The target is a type II toxin-antitoxin system PemK/MazF family toxin from Pseudomonadota.

Target sequence: MICDRFDVVAVPFPVGAVTPTGRRPALALTTRTLNLAQGHTVFAMITSAETAGWATDITVADLGAAGLPAPSVVRLKLFTLDNAVPLGRLGTLAKKDAKAVRRALREALGEDD

Starting antibody Fv, with heavy (HC) and light (LC) chains each numbered sequentially: VH: QVQLVQSGAEVKKPGASVKVSCKASGYDFTRAYTHWVRQAPGQGLEWMGETDNLLDITTYNEKFKGKATMTRDTSTSTAYMELSSLRSEDTAVYYCTIGYFYLYSMKYWGQGTLVTVSS VL: DIVMTQTPLSLSVTPGQPASISCRSSQSLLDDFDDIYLEWYLQKPGQSPKLLIYKASNRASGVPDRFSGSGSGTDFTLKISRVEAEDVGVYYCFQGLYAPATFGQGTKLEIK

Predicted structure:
């Protein structure tokens, strides 16, 4: 599937396994135009908010819009998948959450470059 | 409040089939996995399979492939498990249970359905 | 298949004393994202199982803080700091990372 930026999608789990048996949420970070042109999409991990986290974790405020059933964070542990790999869309980040992720990405990656 | 209510106990003869229902309420059924777990009398728990309720994808324990058929109806928030060609060793309590695929496998549990297979 | 081995299989405890149950998996339950897919369940007599611990160490909602889980990789432990009469039942460890998902054999906890 071709993801739009800030779509929350189900990805096979474990990632990179020959025969994955589970799924987990991931956040699409790259634009649809780039994803389509390159055949690949860059994601951030989504995981539970209940464990000790990374300092840069972003709490998802609107779980309903994101299609997430429990308190969750976006973690800036980035990875790339072929567009054929994502299994389906769970939701899309609400504007407030998308803004928080954009700010965190800007800080992590350096906007001055 | 999340509830899973299973259909009542069944007594069946060898060779028959049974279909157990599991109705979910108080929860977004399409955001969950439904699992089926069996417990033979005096025995431990055994995982039978899981269905992704959103994508309608079922992964079976190979031991039960061909014996069990797991389906779901999102419009009624109900999961089903059908057991075919029943034998006496299929006598067990069958639980449905649901959880979130990246957090916990089996958060909410049905009350169990006793299926007794006797001649 | 991943084998989950519990020890002991039976445990008799005086109320107020601690209890400890070990679970060993035949393969690591740590995923590529540093999440650990080890869960603990309690089945009280005549009841459905209940989730106690998920991701090795996180207590499920409503679980008393006398329950704690620890471990990583292949070796995991469930501890009860002070056993109460309501803790009687069978404890199962569980992995859902690899199909087929598997339970341990169960550990029966009884009160002396």

All structures and binding effects here are computed estimates, untested by experiment.

Round 1 substitutes Y to V at HC position 33 and D to M at HC 52. Predicted call: better. Both original residues engage the target's R23, by a hydrogen bond and a salt bridge respectively. HC V33 makes no steady contact, but HC M52 lies against R23 and HC T59 gains a hydrogen bond to it, so this arginine seems to accept other partners. This design becomes the template, the base for further substitutions.

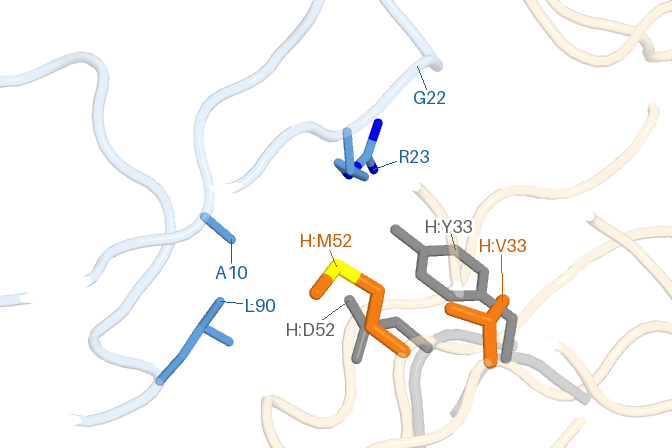
HC D52M and Y33V near target A10, G22, R23 and L90, with old side chains gray, new ones orange and target residues blue. Throughout, dashed lines are the polar contacts of just the one model drawn; some don't hold up in repeat predictions, and the text doesn't count them.

With round 2's L to F at HC 54, D to E at LC 32 and G to N at LC 96, the modeled complex seems more tightly bound. HC F54 keeps the nonpolar contact with target L90. LC E32 trades a backbone hydrogen bond to target K77 for contact with F13. LC N96 hydrogen-bonds to target T21, where glycine had no steady contact, a plausible but unisolated source of the gain. All three carry forward.

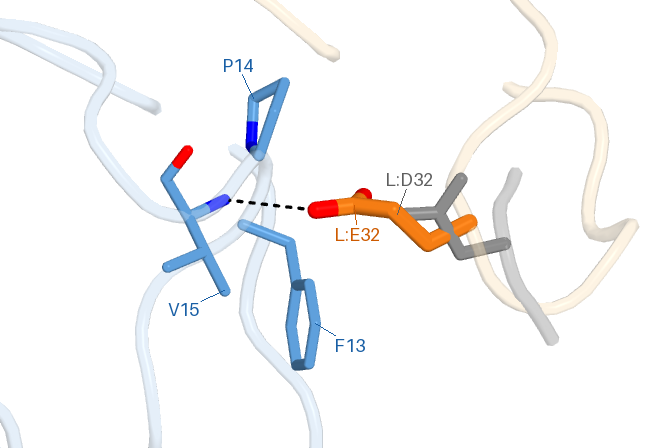
LC D32E beside target F13, P14 and V15.

Round 3 tries Y to F at HC 100, D to H at LC 34 and L to W at LC 97. Per the model, binding moves downward from the template. HC F100 keeps target P69 but loses A70, while LC 34 only grazes K77 either way. LC W97 still meets target P14 but loses the backbone hydrogen bonds to T21 and G22, perhaps because its bulk displaces CDR-L3.

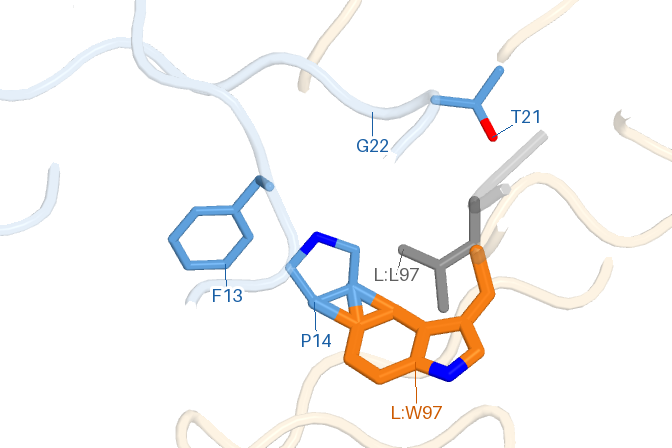
LC L97W with target F13, P14, T21 and G22.

Consider round 4, F to Q at HC 101 and Y to S at HC 102. Predicted affinity is sharply lowered, and the binder cannot be placed reliably. In the template, these CDR-H3 rings cover target R23 to P25, T47, L68, P69 and L90, and the tyrosine hydrogen-bonds to A70 and S72. Smaller polar side chains probably cannot fill that surface.

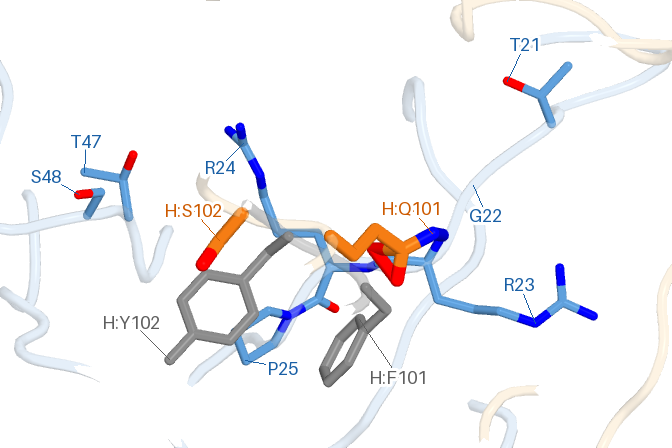
HC F101Q and Y102S with target T21 to P25, T47 and S48.

Round 5 combines L to F at HC 103, E to L at LC 32, F to L at LC 33 and K to D at LC 55. Predicted call: much worse. In the template, LC E32 touches target F13, LC F33 sits among F13, R24, M45, K77 and F79, and the other two skim the region around S48. The variant has no dependable binding geometry, so the cause stays open.

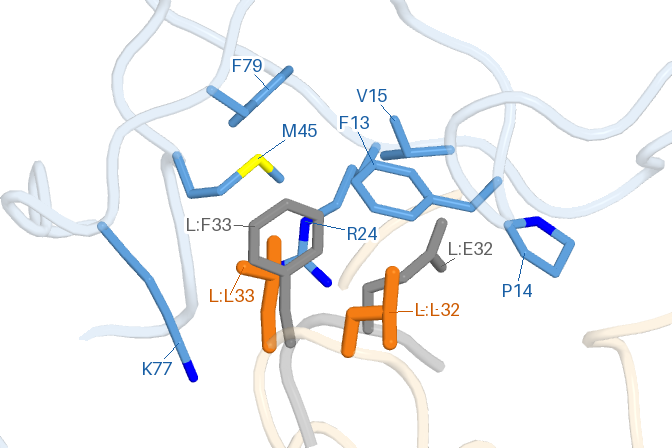
LC F33L and E32L with target F13, R24, M45, K77 and F79.

With round 6's T to I at HC 59, F to E at HC 101 and D to S at LC 31, the predicted complex seems more loosely bound. HC I59 replaces a hydrogen bond to target R23 with nonpolar contacts to T21 and R23. HC E101 bonds to the R23 backbone but gives up R24, P25 and L90. LC S31 touches target F13 but forfeits the R24 salt bridge. The new contacts apparently do not repay these losses.

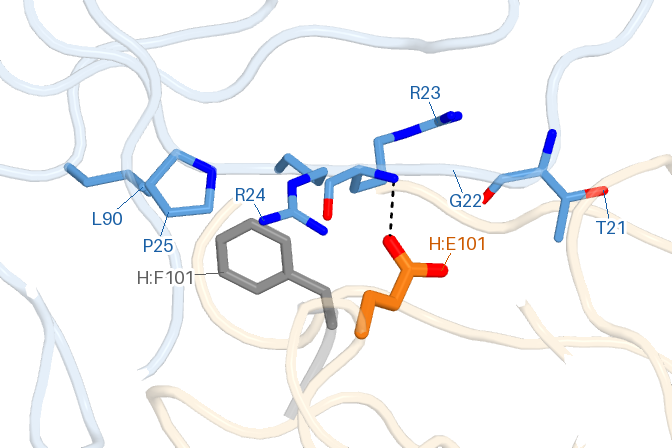
HC F101E with target T21 to P25 and L90.

Round 7 makes L to F at HC 55 and Y to F at LC 37. Modeled binding falls below the template's. HC F55 adds target A10 and R89 to the leucine's G88 and L90, but HC F54 and HC F101 both lose L90, suggesting that the extra ring crowds them. LC 37 remains marginal near target R24.

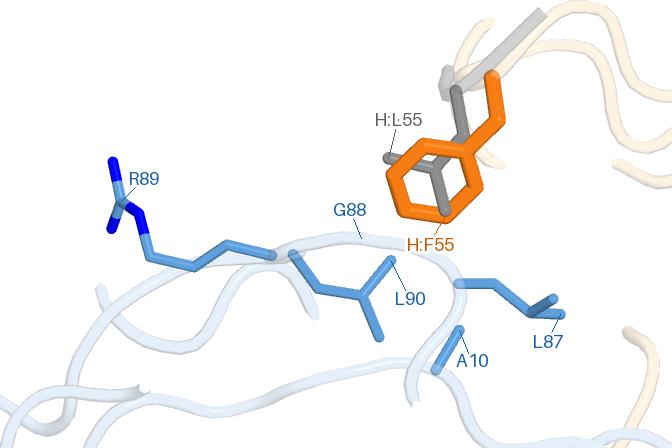
HC L55F with target A10 and L87 to L90.

Consider round 8: I to R at HC 57, L to N at LC 97 and Y to F at LC 98. Expected affinity is lowered. HC R57 keeps target L87, though it brings charge to a nonpolar contact. LC N97 only brushes target P14 and loses the backbone bonds to T21 and G22, while LC F98 loses A17 and its bond to T21. A looser hold on this target loop may explain the drop.

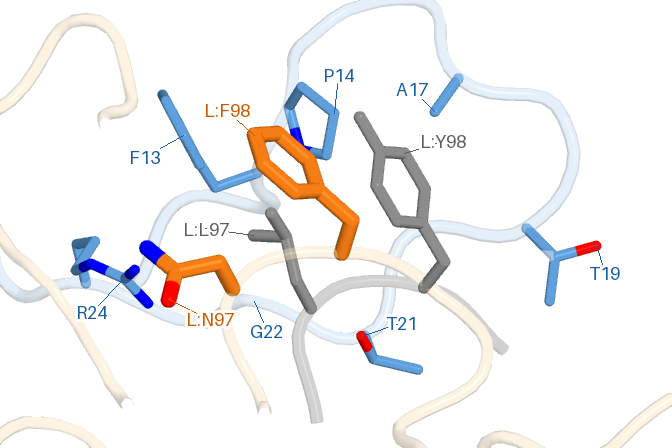
LC L97N and Y98F with target F13, P14, A17, T21 and G22.

Round 9 substitutes R to M at HC 31, L to N at HC 103 and D to R at LC 31. Predicted call: much worse, with no trustworthy placement. HC R31 had touched target G67 and P69 and bonded to the L90 backbone, whereas HC L103 was peripheral. LC D31 had paired with target R24, so reversing its charge could cause repulsion.

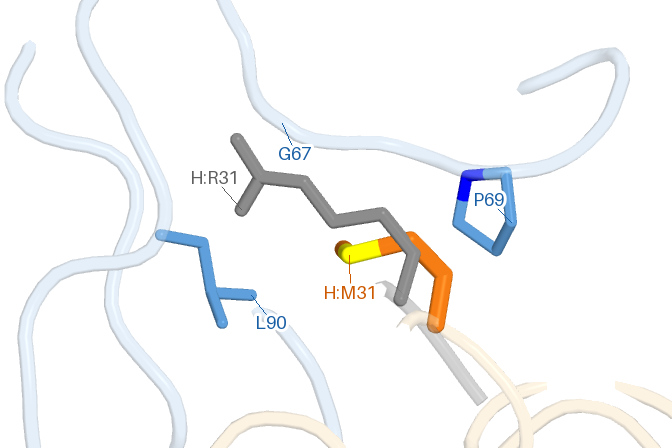
HC R31M with target G67, P69 and L90.

With round 10's L to I at HC 103, Y to F at HC 104, F to L at LC 33 and L to M at LC 97, the modeled complex seems more tightly bound. HC I103 settles against target S48, while HC 104 still makes no steady contact. LC L33 keeps the phenylalanine's partners and adds a backbone hydrogen bond to target K77, so leucine alone is unlikely to explain round 5. LC M97 preserves the contacts with target P14, T21 and G22. Elsewhere, HC E50 gains a salt bridge to target R23. The four share the credit and enter the template.

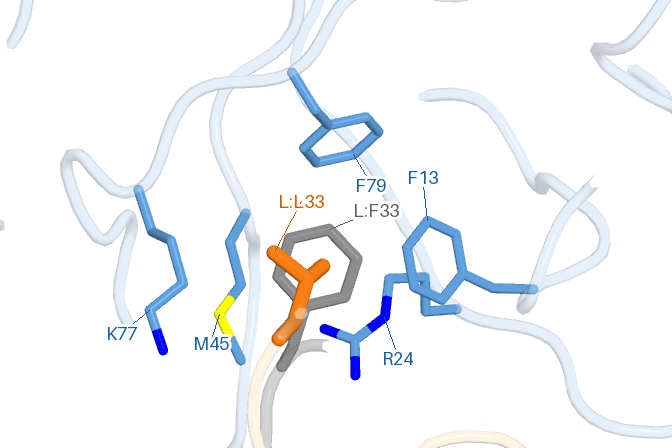
LC F33L among target F13, R24, M45, K77 and F79.

Round 11 pairs A to Y at HC 32 with N to G at LC 96. Per the model, binding moves steeply downward. HC Y32 reaches target P69, which alanine did not, but HC Y100 loses its hydrogen bond to that proline's backbone. LC G96 gives up side-chain contact with target T21, though it makes backbone bonds to T21 and G22. These modest shifts do not fully explain the drop.

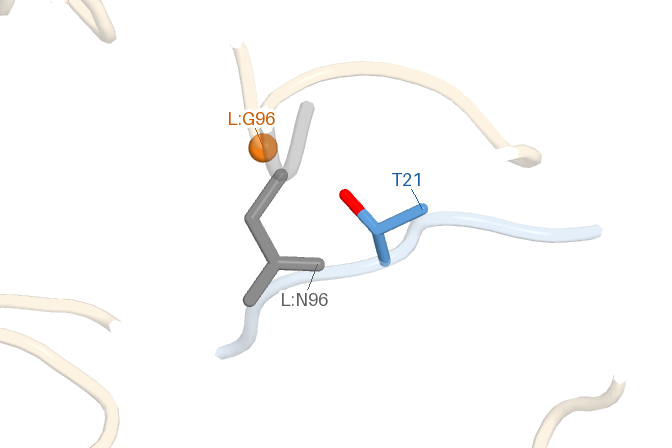
LC N96G beside target T21.

Consider round 12, G to D at HC 99 with N to G at LC 96. Predicted affinity is greatly lowered. Neither residue at HC 99 steadily contacts the target, though replacing glycine could strain CDR-H3. LC G96 now only skims target T21 and G22, and LC D31 loses its salt bridge to target R24. Both glycine reversions point to a role for LC N96, but neither tests it alone.

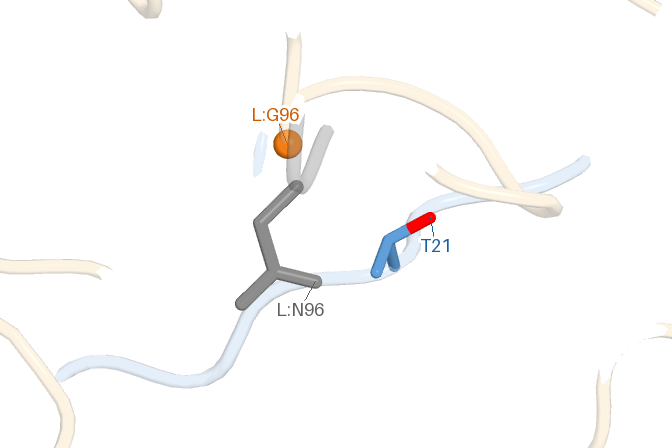
LC N96G and target T21.

Round 13 tries L to W at HC 55, T to E at HC 59, D to Y at LC 35 and Y to Q at LC 98. Predicted call: much worse, with the binder's position uncertain. The original residues meet target L87, G88 and L90 (HC 55), R23 (HC 59), R24 (LC 35) and A17 (LC 98). Crowding by tryptophan and loss of the R24 salt bridge are both possible causes.

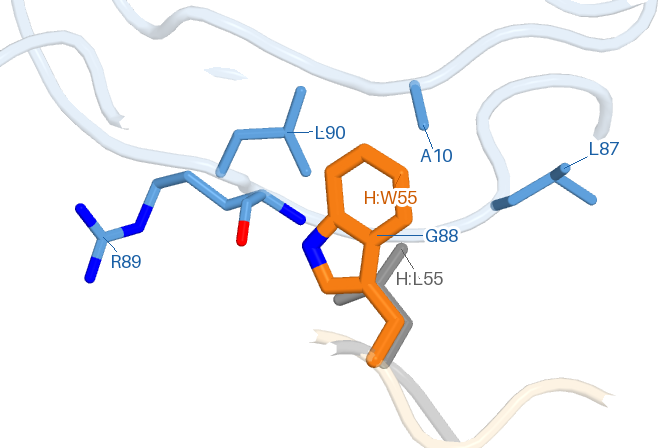
HC L55W laid onto the template's pose, with target A10 and L87 to L90.

With round 14's Y to F at HC 100, L to V at LC 33, D to N at LC 35 and Y to F at LC 54, the predicted complex seems far more loosely bound. HC F100 loses target A70 and the hydrogen bond to P69. The shorter LC V33 loses target R24, F79 and the bond to K77. Neutral LC N35 cannot keep the salt bridge to target R24, while LC 54 stays marginal near target E50. These losses probably add up.

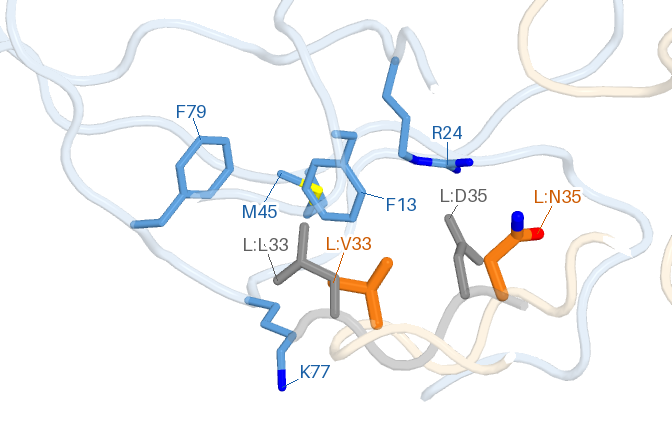
LC L33V and D35N with target F13, R24, M45, K77 and F79.

The best design is round 10's, which also carries the substitutions of rounds 1 and 2. It is predicted to bind far better than the start, with moderate confidence in its interface.

Final sequence: VH: QVQLVQSGAEVKKPGASVKVSCKASGYDFTRAVTHWVRQAPGQGLEWMGETMNFLDITTYNEKFKGKATMTRDTSTSTAYMELSSLRSEDTAVYYCTIGYFYIFSMKYWGQGTLVTVSS VL: DIVMTQTPLSLSVTPGQPASISCRSSQSLLDELDDIYLEWYLQKPGQSPKLLIYKASNRASGVPDRFSGSGSGTDFTLKISRVEAEDVGVYYCFQNMYAPATFGQGTKLEIK

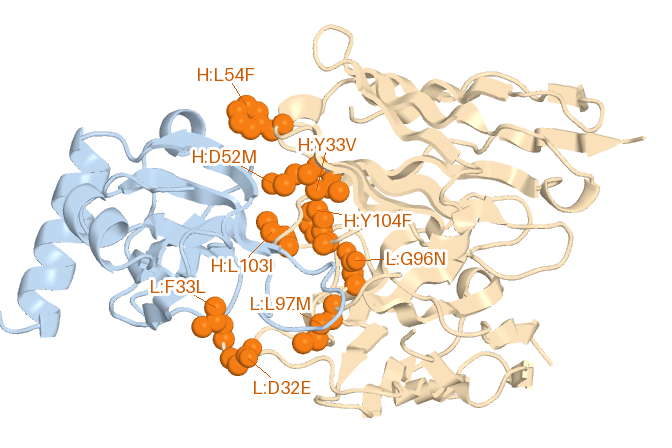
The final complex, target pale blue and binder pale orange, with side chains that differ from the start as orange spheres.

Since substitutions always came in groups, preferences at single positions are inferences. The predictions favor aromatic rings at HC 100 to 102, covering target R23 to P25 and P69, with tyrosine hydroxyls at HC 100 and 102. They favor aspartates at LC 31 and 35 for target R24, and HC E50 and T59 as partners for target R23. The target patch around M45 and F79 suits leucine or phenylalanine at LC 33, and the L87 to L90 strand suits leucine at HC 55. Target P14, T21 and G22 suit asparagine at LC 96 and methionine or leucine at LC 97, with backbone hydrogen bonds intact. The predictions disfavor designs that remove the acids facing target R24, swap the rings at HC 101 and 102 for smaller polar residues, shorten LC 33 to valine, return LC 96 to glycine, or put bulky rings at HC 55 or LC 97.